# A two-helix minibinder against a DUF4325 protein

## The starting interface

The target is a DUF4325 domain-containing protein from Methanimicrococcus sp. Hf6.

Target sequence: MIIKATNHFKTGYSVEDSDILSNLIDSALANGEEKIIIDFTGIVDYCPAFFRFALTHRLEDMTREKYDERFRLIGLSELGKGAYKLTYDNMVSHYSLSPKARRELEKKLEELVQEYLY

Starting binder: SKQVRWIIKGHAIDFYAKAALDEFEKRGIDADDSEAVSELLAELKKKYKKELTDFAKRVREAN

Predicted starting complex, target first:
Amino acid sequence: MIIKATNHFKTGYSVEDSDILSNLIDSALANGEEKIIIDFTGIVDYCPAFFRFALTHRLEDMTREKYDERFRLIGLSELGKGAYKLTYDNMVSHYSLSPKARRELEKKLEELVQEYLY
Amino acid sequence: SKQVRWIIKGHAIDFYAKAALDEFEKRGIDADDSEAVSELLAELKKKYKKELTDFAKRVREAN
């Protein structure tokens, strides 16, 4: 199955557009689709949260191998590829840390990134 | 704006989290060793500050 992004949403950036993609994927999975290709050609604005909430959060509910067999993204810009890779890699690795290590790392990261916000 | 800061925060956290997790594996750093993790994050901050500053600028310019 191919989801052409520009037929359904305008950005890889907003919460609204992320929800649209998430619902399209949920519908495809409910219909028994074994492979979902998402074509981002024509989408230019991205953020990692878009991919996290529409797609990479599903790594909580399936193995990495099953996820990689089921989902393929094409037509991403370099910005889109980077944003996706960040959320993908974090979701794979986040669940490998102990709860204590995860919480401590998260706290340190929140402090570390403050300078970029202001 | 709040949305702009939230987007930058999410990206920067994900970026440094990935970089740190990669280095834990490469160097054999124990993620429960708080001092080793802090030293690594200080190193990574220096290495990637320009990239994250450039990203934050692009997000602000787009909004």

All structures and binding effects here are inferred by computation, not seen in experiments.

The 63-residue binder has two helices joined by a loop. On helix 1, W6 rests against the target's A49 and F53, D14 pairs with its R52, and I8, A12, I13 and Y16 line its C-terminal helix, from L109 to L117. Helix 2 meets the target's K108, L112, E115 and Y116. Each step alters the running best, initially this design.

## Helix 1 and the connecting loop

Problem 1. The binder's A12 touches the target's V113, D32 in the loop hydrogen-bonds to the target's S98, and F55 on helix 2 has no lasting contact. What do A12P, D32T and F55T do together?

Solution. The design ranks far worse and cannot be placed reliably on the target. Proline may disrupt helix 1, but any of the swaps could contribute.

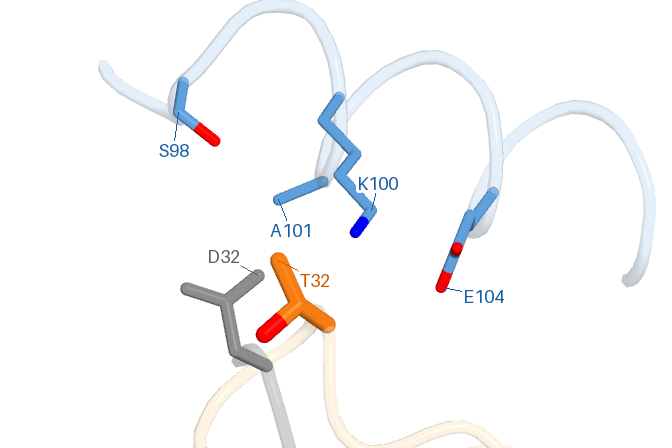
D32T near the target's S98, K100, A101 and E104, with the old side chain gray, the new one orange and target residues blue. Here and below, any dashes link polar atoms that lie close in one sampled model; only those that persist from model to model count as bonds in the text.

Problem 2. R5, on helix 1, lies against the target's L117 and Y118. Does R5I change the ranking?

Solution. It ranks about level, and R5 stays. Isoleucine touches the same residues, suggesting that this contact needs no charge.

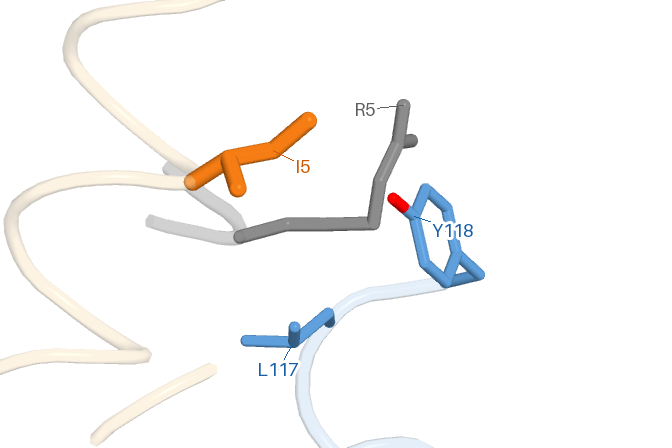
R5I beside the target's L117 and Y118.

Problem 3. The binder's D14 forms a salt bridge with the target's R52 and hydrogen-bonds to its N90. What follows when D14E lengthens the acid by one carbon?

Solution. The result is a far better predicted binder and becomes the running best. E14 keeps those partners, adds a hydrogen bond to the target's T87, and packs against P48, L86 and T87. The extra reach probably fills the site while preserving the charge pair.

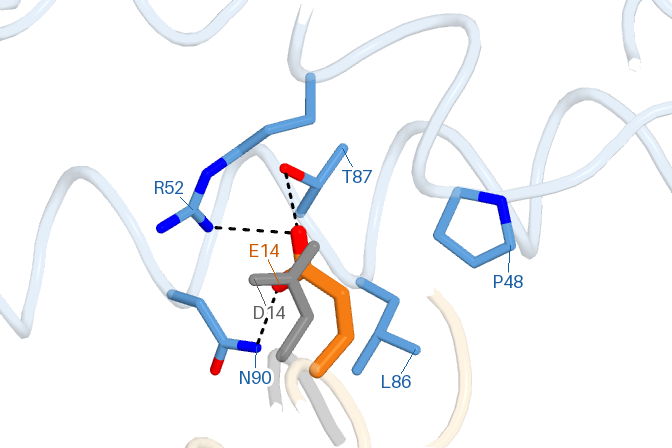
D14E among the target's P48, R52, L86, T87 and N90.

Problem 4. In the running best, Q3 hydrogen-bonds to the backbone of the target's Y13 and V15 and touches S14. How does Q3L fare?

Solution. It scores far below the running best. L3 touches only Y13, and the binder's W6 loses the target's S14 and F50. Leucine's side chain cannot make hydrogen bonds, a likely cost in this setting.

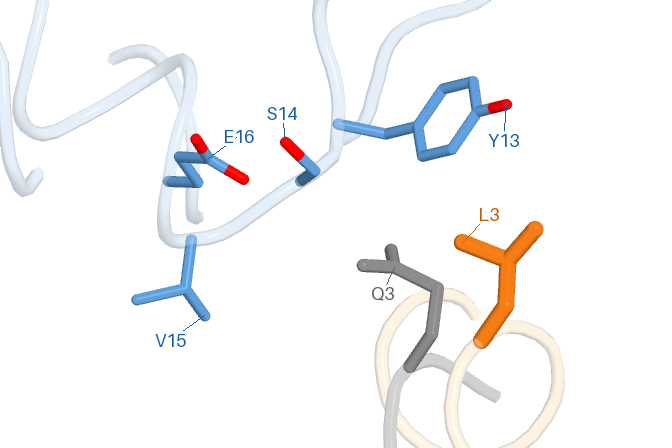
Q3L beside the target's Y13, S14, V15 and E16.

## Around the target's A49, N90 and Y116

Problem 5. The binder's A12 touches the target's V113, A17 grazes N90 and L109, and S34 on helix 2 hydrogen-bonds to K108. What comes of A12W, A17W and S34W?

Solution. The trio ranks far worse. W12 adds the target's Y116 and W17 spreads across N90, L105, E106 and L109, but W34 hardly reaches K108, and the binder's Q3 loses its hydrogen bonds. The combined bulk may shift the binder.

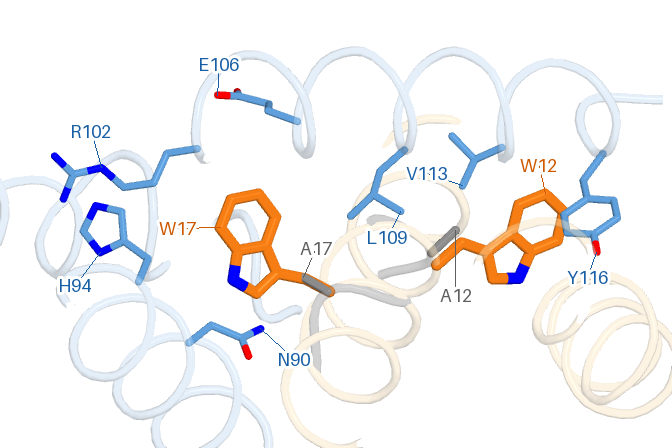
A17W and A12W with the target's N90, H94, E106, L109, V113 and Y116.

Problem 6. W6 now nestles among the target's S14, V15, S18, C47, A49, F50 and F53. The binder's H11 brushes P48, and L52 on helix 2 meets Y116. How do W6F, H11Q and L52Q compare?

Solution. They make a poorer predicted binder. F6 loses S14, S18 and C47, Q11 finds no stable partner, and Q52 still meets Y116. The smaller ring may fill its site less well, though its share of the loss is unknown.

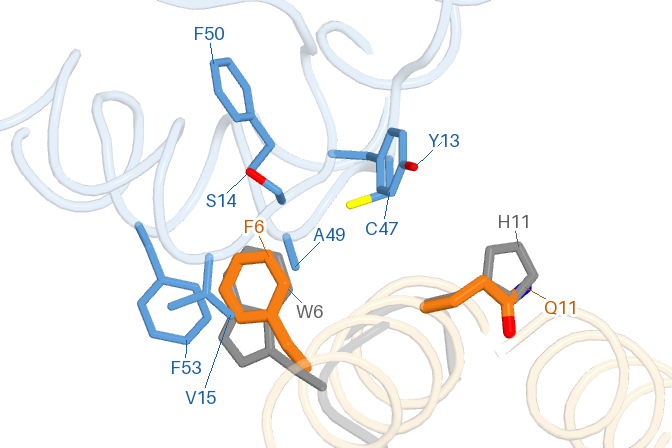
W6F and H11Q with the target's S14, V15, C47, A49, F50 and F53.

Problem 7. With W6 in that pocket, A17 just reaching the target's N90 and L109, and S34 bonded to its K108, what do W6Y, A17I and S34D bring?

Solution. The variant scores far below the running best. Y6 hydrogen-bonds to the target's S18 and the backbone of A49 but loses C47 and F50, while I17 packs against N90 and L109. D34 pairs with K108 yet sits near the like-charged E104. Repulsion and lost packing may outweigh the gains.

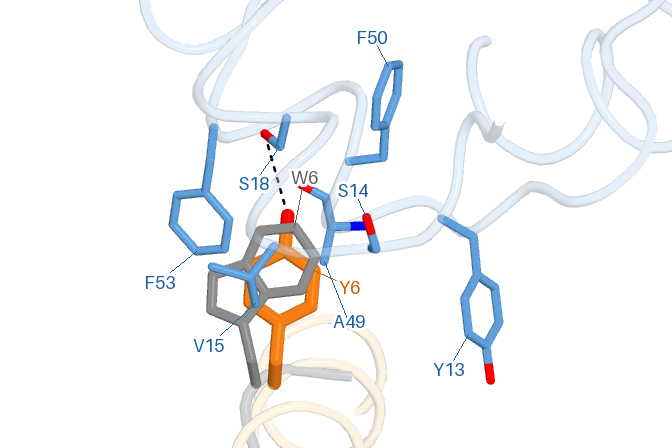
W6Y with the target's S14, V15, S18, A49, F50 and F53.

Problem 8. T53, on helix 2, only skims the target's Y116. Does losing a methyl group through T53S matter?

Solution. The ranking hardly moves, and T53 stays. Serine skims Y116 too, so the methyl probably contributes little.

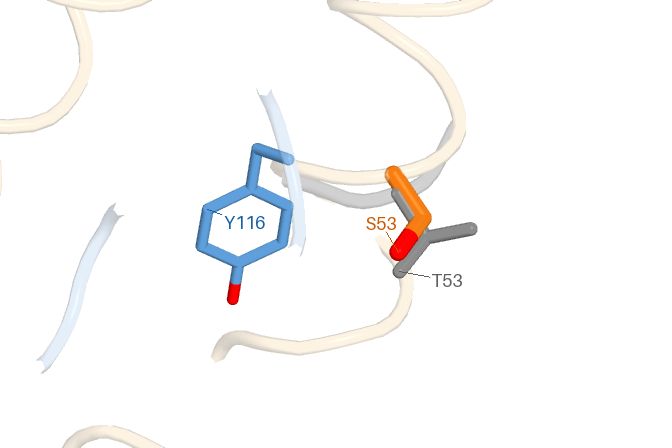
T53S near the target's Y116.

Problem 9. The binder's Q3 bonds to the target's backbone at Y13 and V15, A17 grazes N90 and L109, and K49 on helix 2 forms a salt bridge with E115. Where do Q3E, A17I and K49H land?

Solution. They rank far worse. E3 has no lasting contact, I17 packs against N90 and L109, and H49 trades the salt bridge for hydrogen bonds and packing with E115 and Y116. The lost backbone bonds and charge pair are both plausible causes.

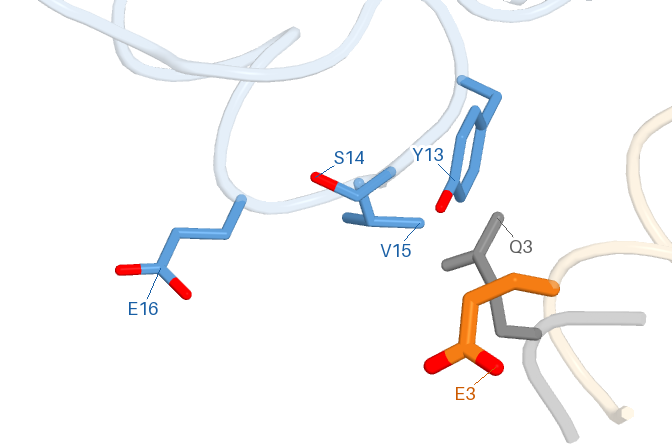
Q3E near the target's Y13, S14, V15 and E16.

## The middle of helix 1

Problem 10. The binder's A12 sits against the target's V113. What does A12L do alone?

Solution. It gives a poorer predicted binder. L12 reaches the target's Y116 as well, but the binder's I8 loses that same residue. A larger side chain here may crowd its neighbor.

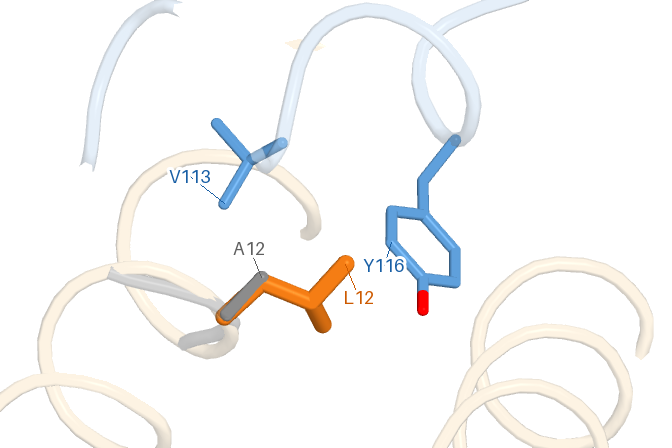
A12L beside the target's V113 and Y116.

Problem 11. The binder's E14 pairs with the target's R52, hydrogen-bonds to T87 and N90, and packs against P48, L86 and T87. What is the effect of E14P?

Solution. The design ranks far worse. P14 retains only L86 and a backbone hydrogen bond with N90. Losing the acid probably hurts, and proline may also strain the helix.

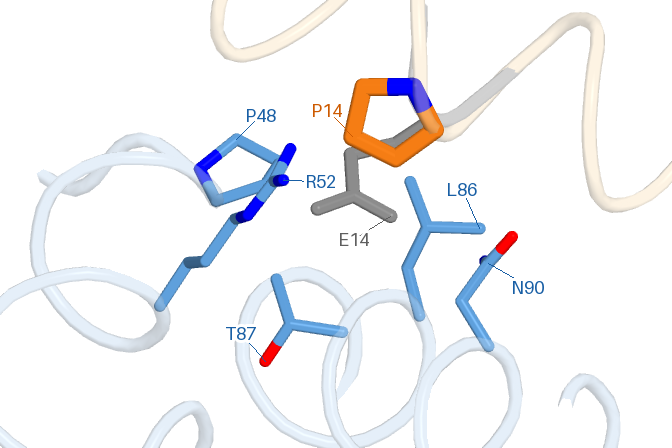
E14P among the target's P48, R52, L86, T87 and N90.

Problem 12. The binder's K9 pairs with the target's E110 and touches L117, A17 brushes N90 and L109, and L21 covers N90, S93, H94 and L97. How do K9I, A17L and L21T perform?

Solution. They score below the running best. I9 meets V113 and L117 without the salt bridge, L17 packs against N90, H94, L105 and L109, and T21 scarcely reaches the target. Losses at 9 and 21 may outweigh the added packing.

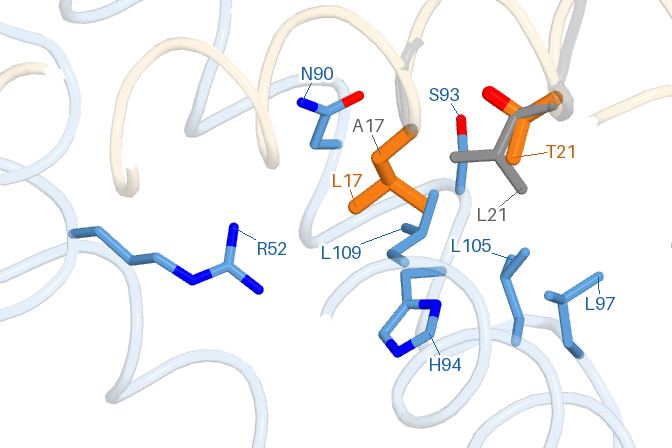
A17L and L21T with the target's N90, S93, H94, L97, L105 and L109.

## Aromatic contacts and their surroundings

Problem 13. The binder's W6 spans the pocket from the target's S14 and V15 to F50 and F53. What happens with W6A?

Solution. This is a far poorer predicted binder. A6 merely grazes C47, and the binder's Q3 loses its hydrogen bonds. The ring appears to anchor this end of helix 1.

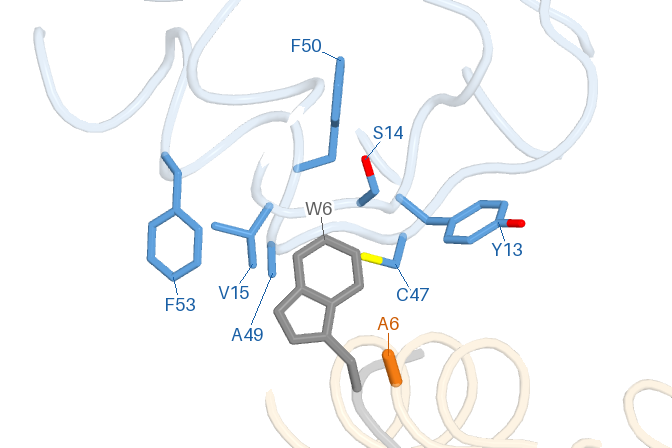
W6A with the target's S14, V15, C47, A49, F50 and F53.

Problem 14. F24, late in helix 1, leans on the target's L105. How does F24M rank?

Solution. It is roughly even with the running best, which keeps F24. M24 has no consistent contact, but the binder's L21 picks up L105, perhaps compensating.

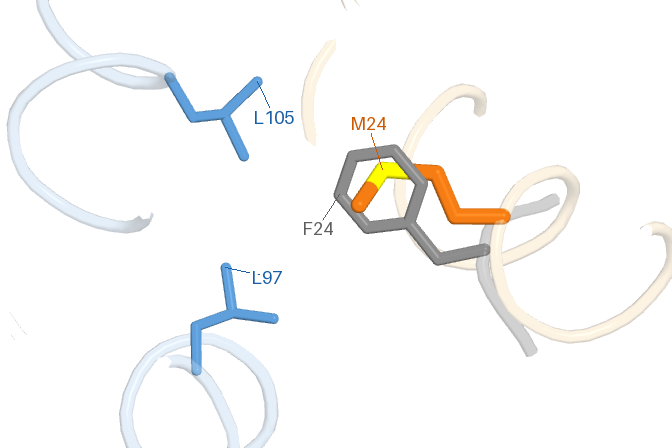
F24M near the target's L97 and L105.

Problem 15. The binder's Y16 packs against the target's L112 and Y116 and hydrogen-bonds to the latter. What does Y16Q yield?

Solution. It scores far below the running best. Q16 keeps only L112, while on helix 2, L41 loses L112 and K49 loses its bridge to E115. The tyrosine probably helps seat both helices.

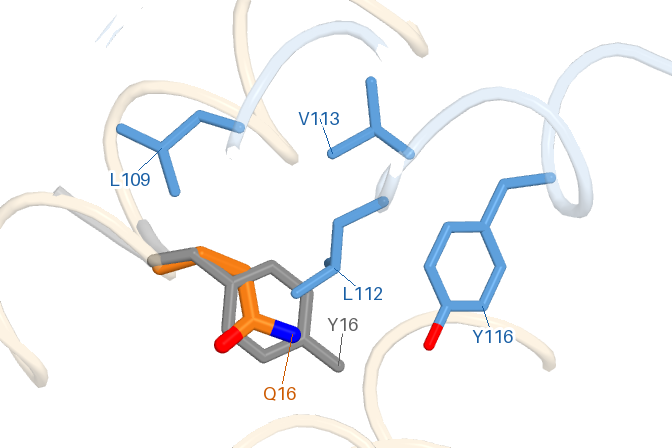
Y16Q with the target's L109, L112, V113 and Y116.

Problem 16. The binder's L52 also rests on the target's Y116. What follows from L52E?

Solution. The design ranks far worse. E52 still touches Y116, so the contacts do not explain the drop. A charge may be costly in this hydrophobic spot.

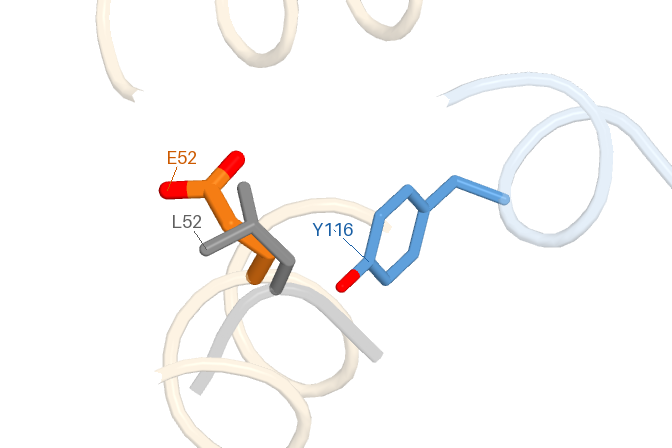
L52E beside the target's Y116.

Problem 17. The binder's W6 fills the pocket around the target's V15, A49 and F53. How does W6Y do by itself?

Solution. It makes a far poorer predicted binder. Y6 touches only V15, without the hydrogen bonds of step 7, and the binder's Q3 loses its own. Tyrosine seems unable to match tryptophan's broad surface in either setting.

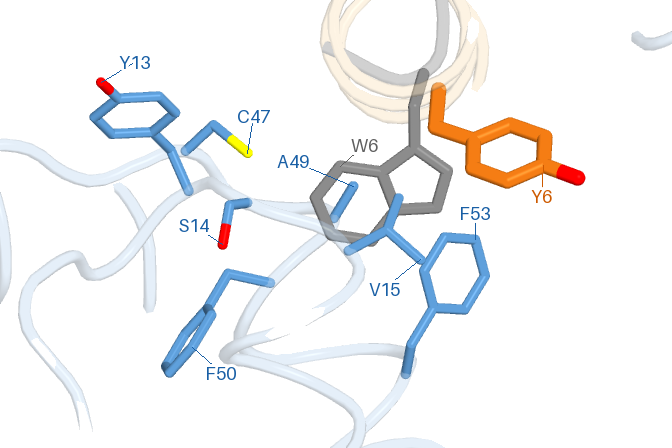
W6Y with the target's S14, V15, C47, A49, F50 and F53.

Problem 18. The binder's Q3 bonds to the target's backbone at Y13 and V15, A17 grazes N90 and L109, and T53 skims Y116. What do Q3L, A17R and T53S do together?

Solution. They score above the running best, and all three are kept. R17 forms a salt bridge with the target's E106, hydrogen-bonds to H94 and packs against N90, M91, H94 and L109, despite the like-charged R52 nearby. L3 touches Y13 and S14, the binder's W6 gains a hydrogen bond to the Y13 backbone, and S53 still skims Y116. Alone, Q3L ranked far worse and T53S level, which hints at R17, but A17R is never tested separately.

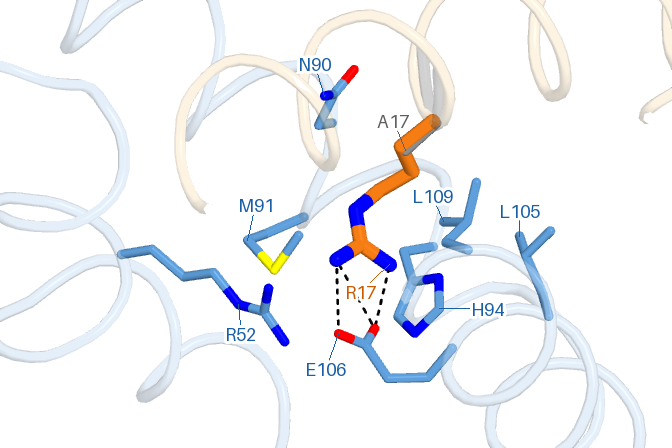
A17R among the target's R52, N90, M91, H94, L105, E106 and L109.

## What the target favors

The best design overall carries D14E from step 3 and Q3L, A17R and T53S from step 18. It is a far better predicted binder than the start, with a confidently modelled interface.

Final binder: SKLVRWIIKGHAIEFYRKAALDEFEKRGIDADDSEAVSELLAELKKKYKKELSDFAKRVREAN

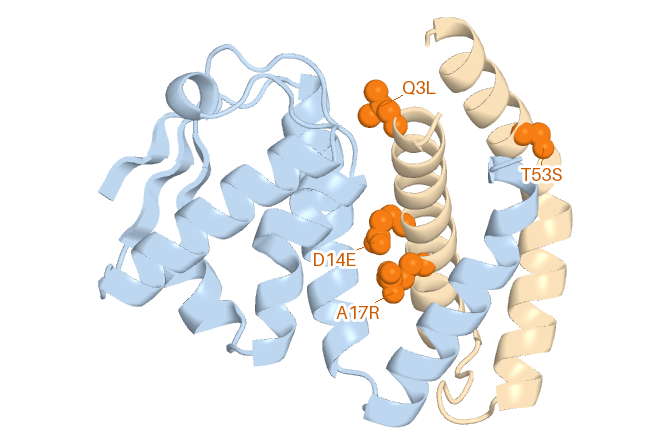
The final complex, with the target pale blue, the binder pale orange and side chains that differ from the start as orange spheres.

The predictions favor tryptophan at binder position 6, against the target's V15, A49 and F53, and glutamate at 14, reaching its R52 and N90. Around the target's V113 and Y116, they favor a small residue at 12, tyrosine at 16 and leucine at 52. Arginine appears to suit position 17, beside the target's H94 and E106, though the evidence comes from a combination. Positions 5, 24 and 53 tolerate the swaps tried.

The predictions disfavor smaller side chains at 6, bulk at 12, glutamine at 16, an acid at 52 and proline in helix 1. Position 3 depends on context: leucine appears in the best design, but on its own it ranks far worse than the hydrogen-bonding glutamine.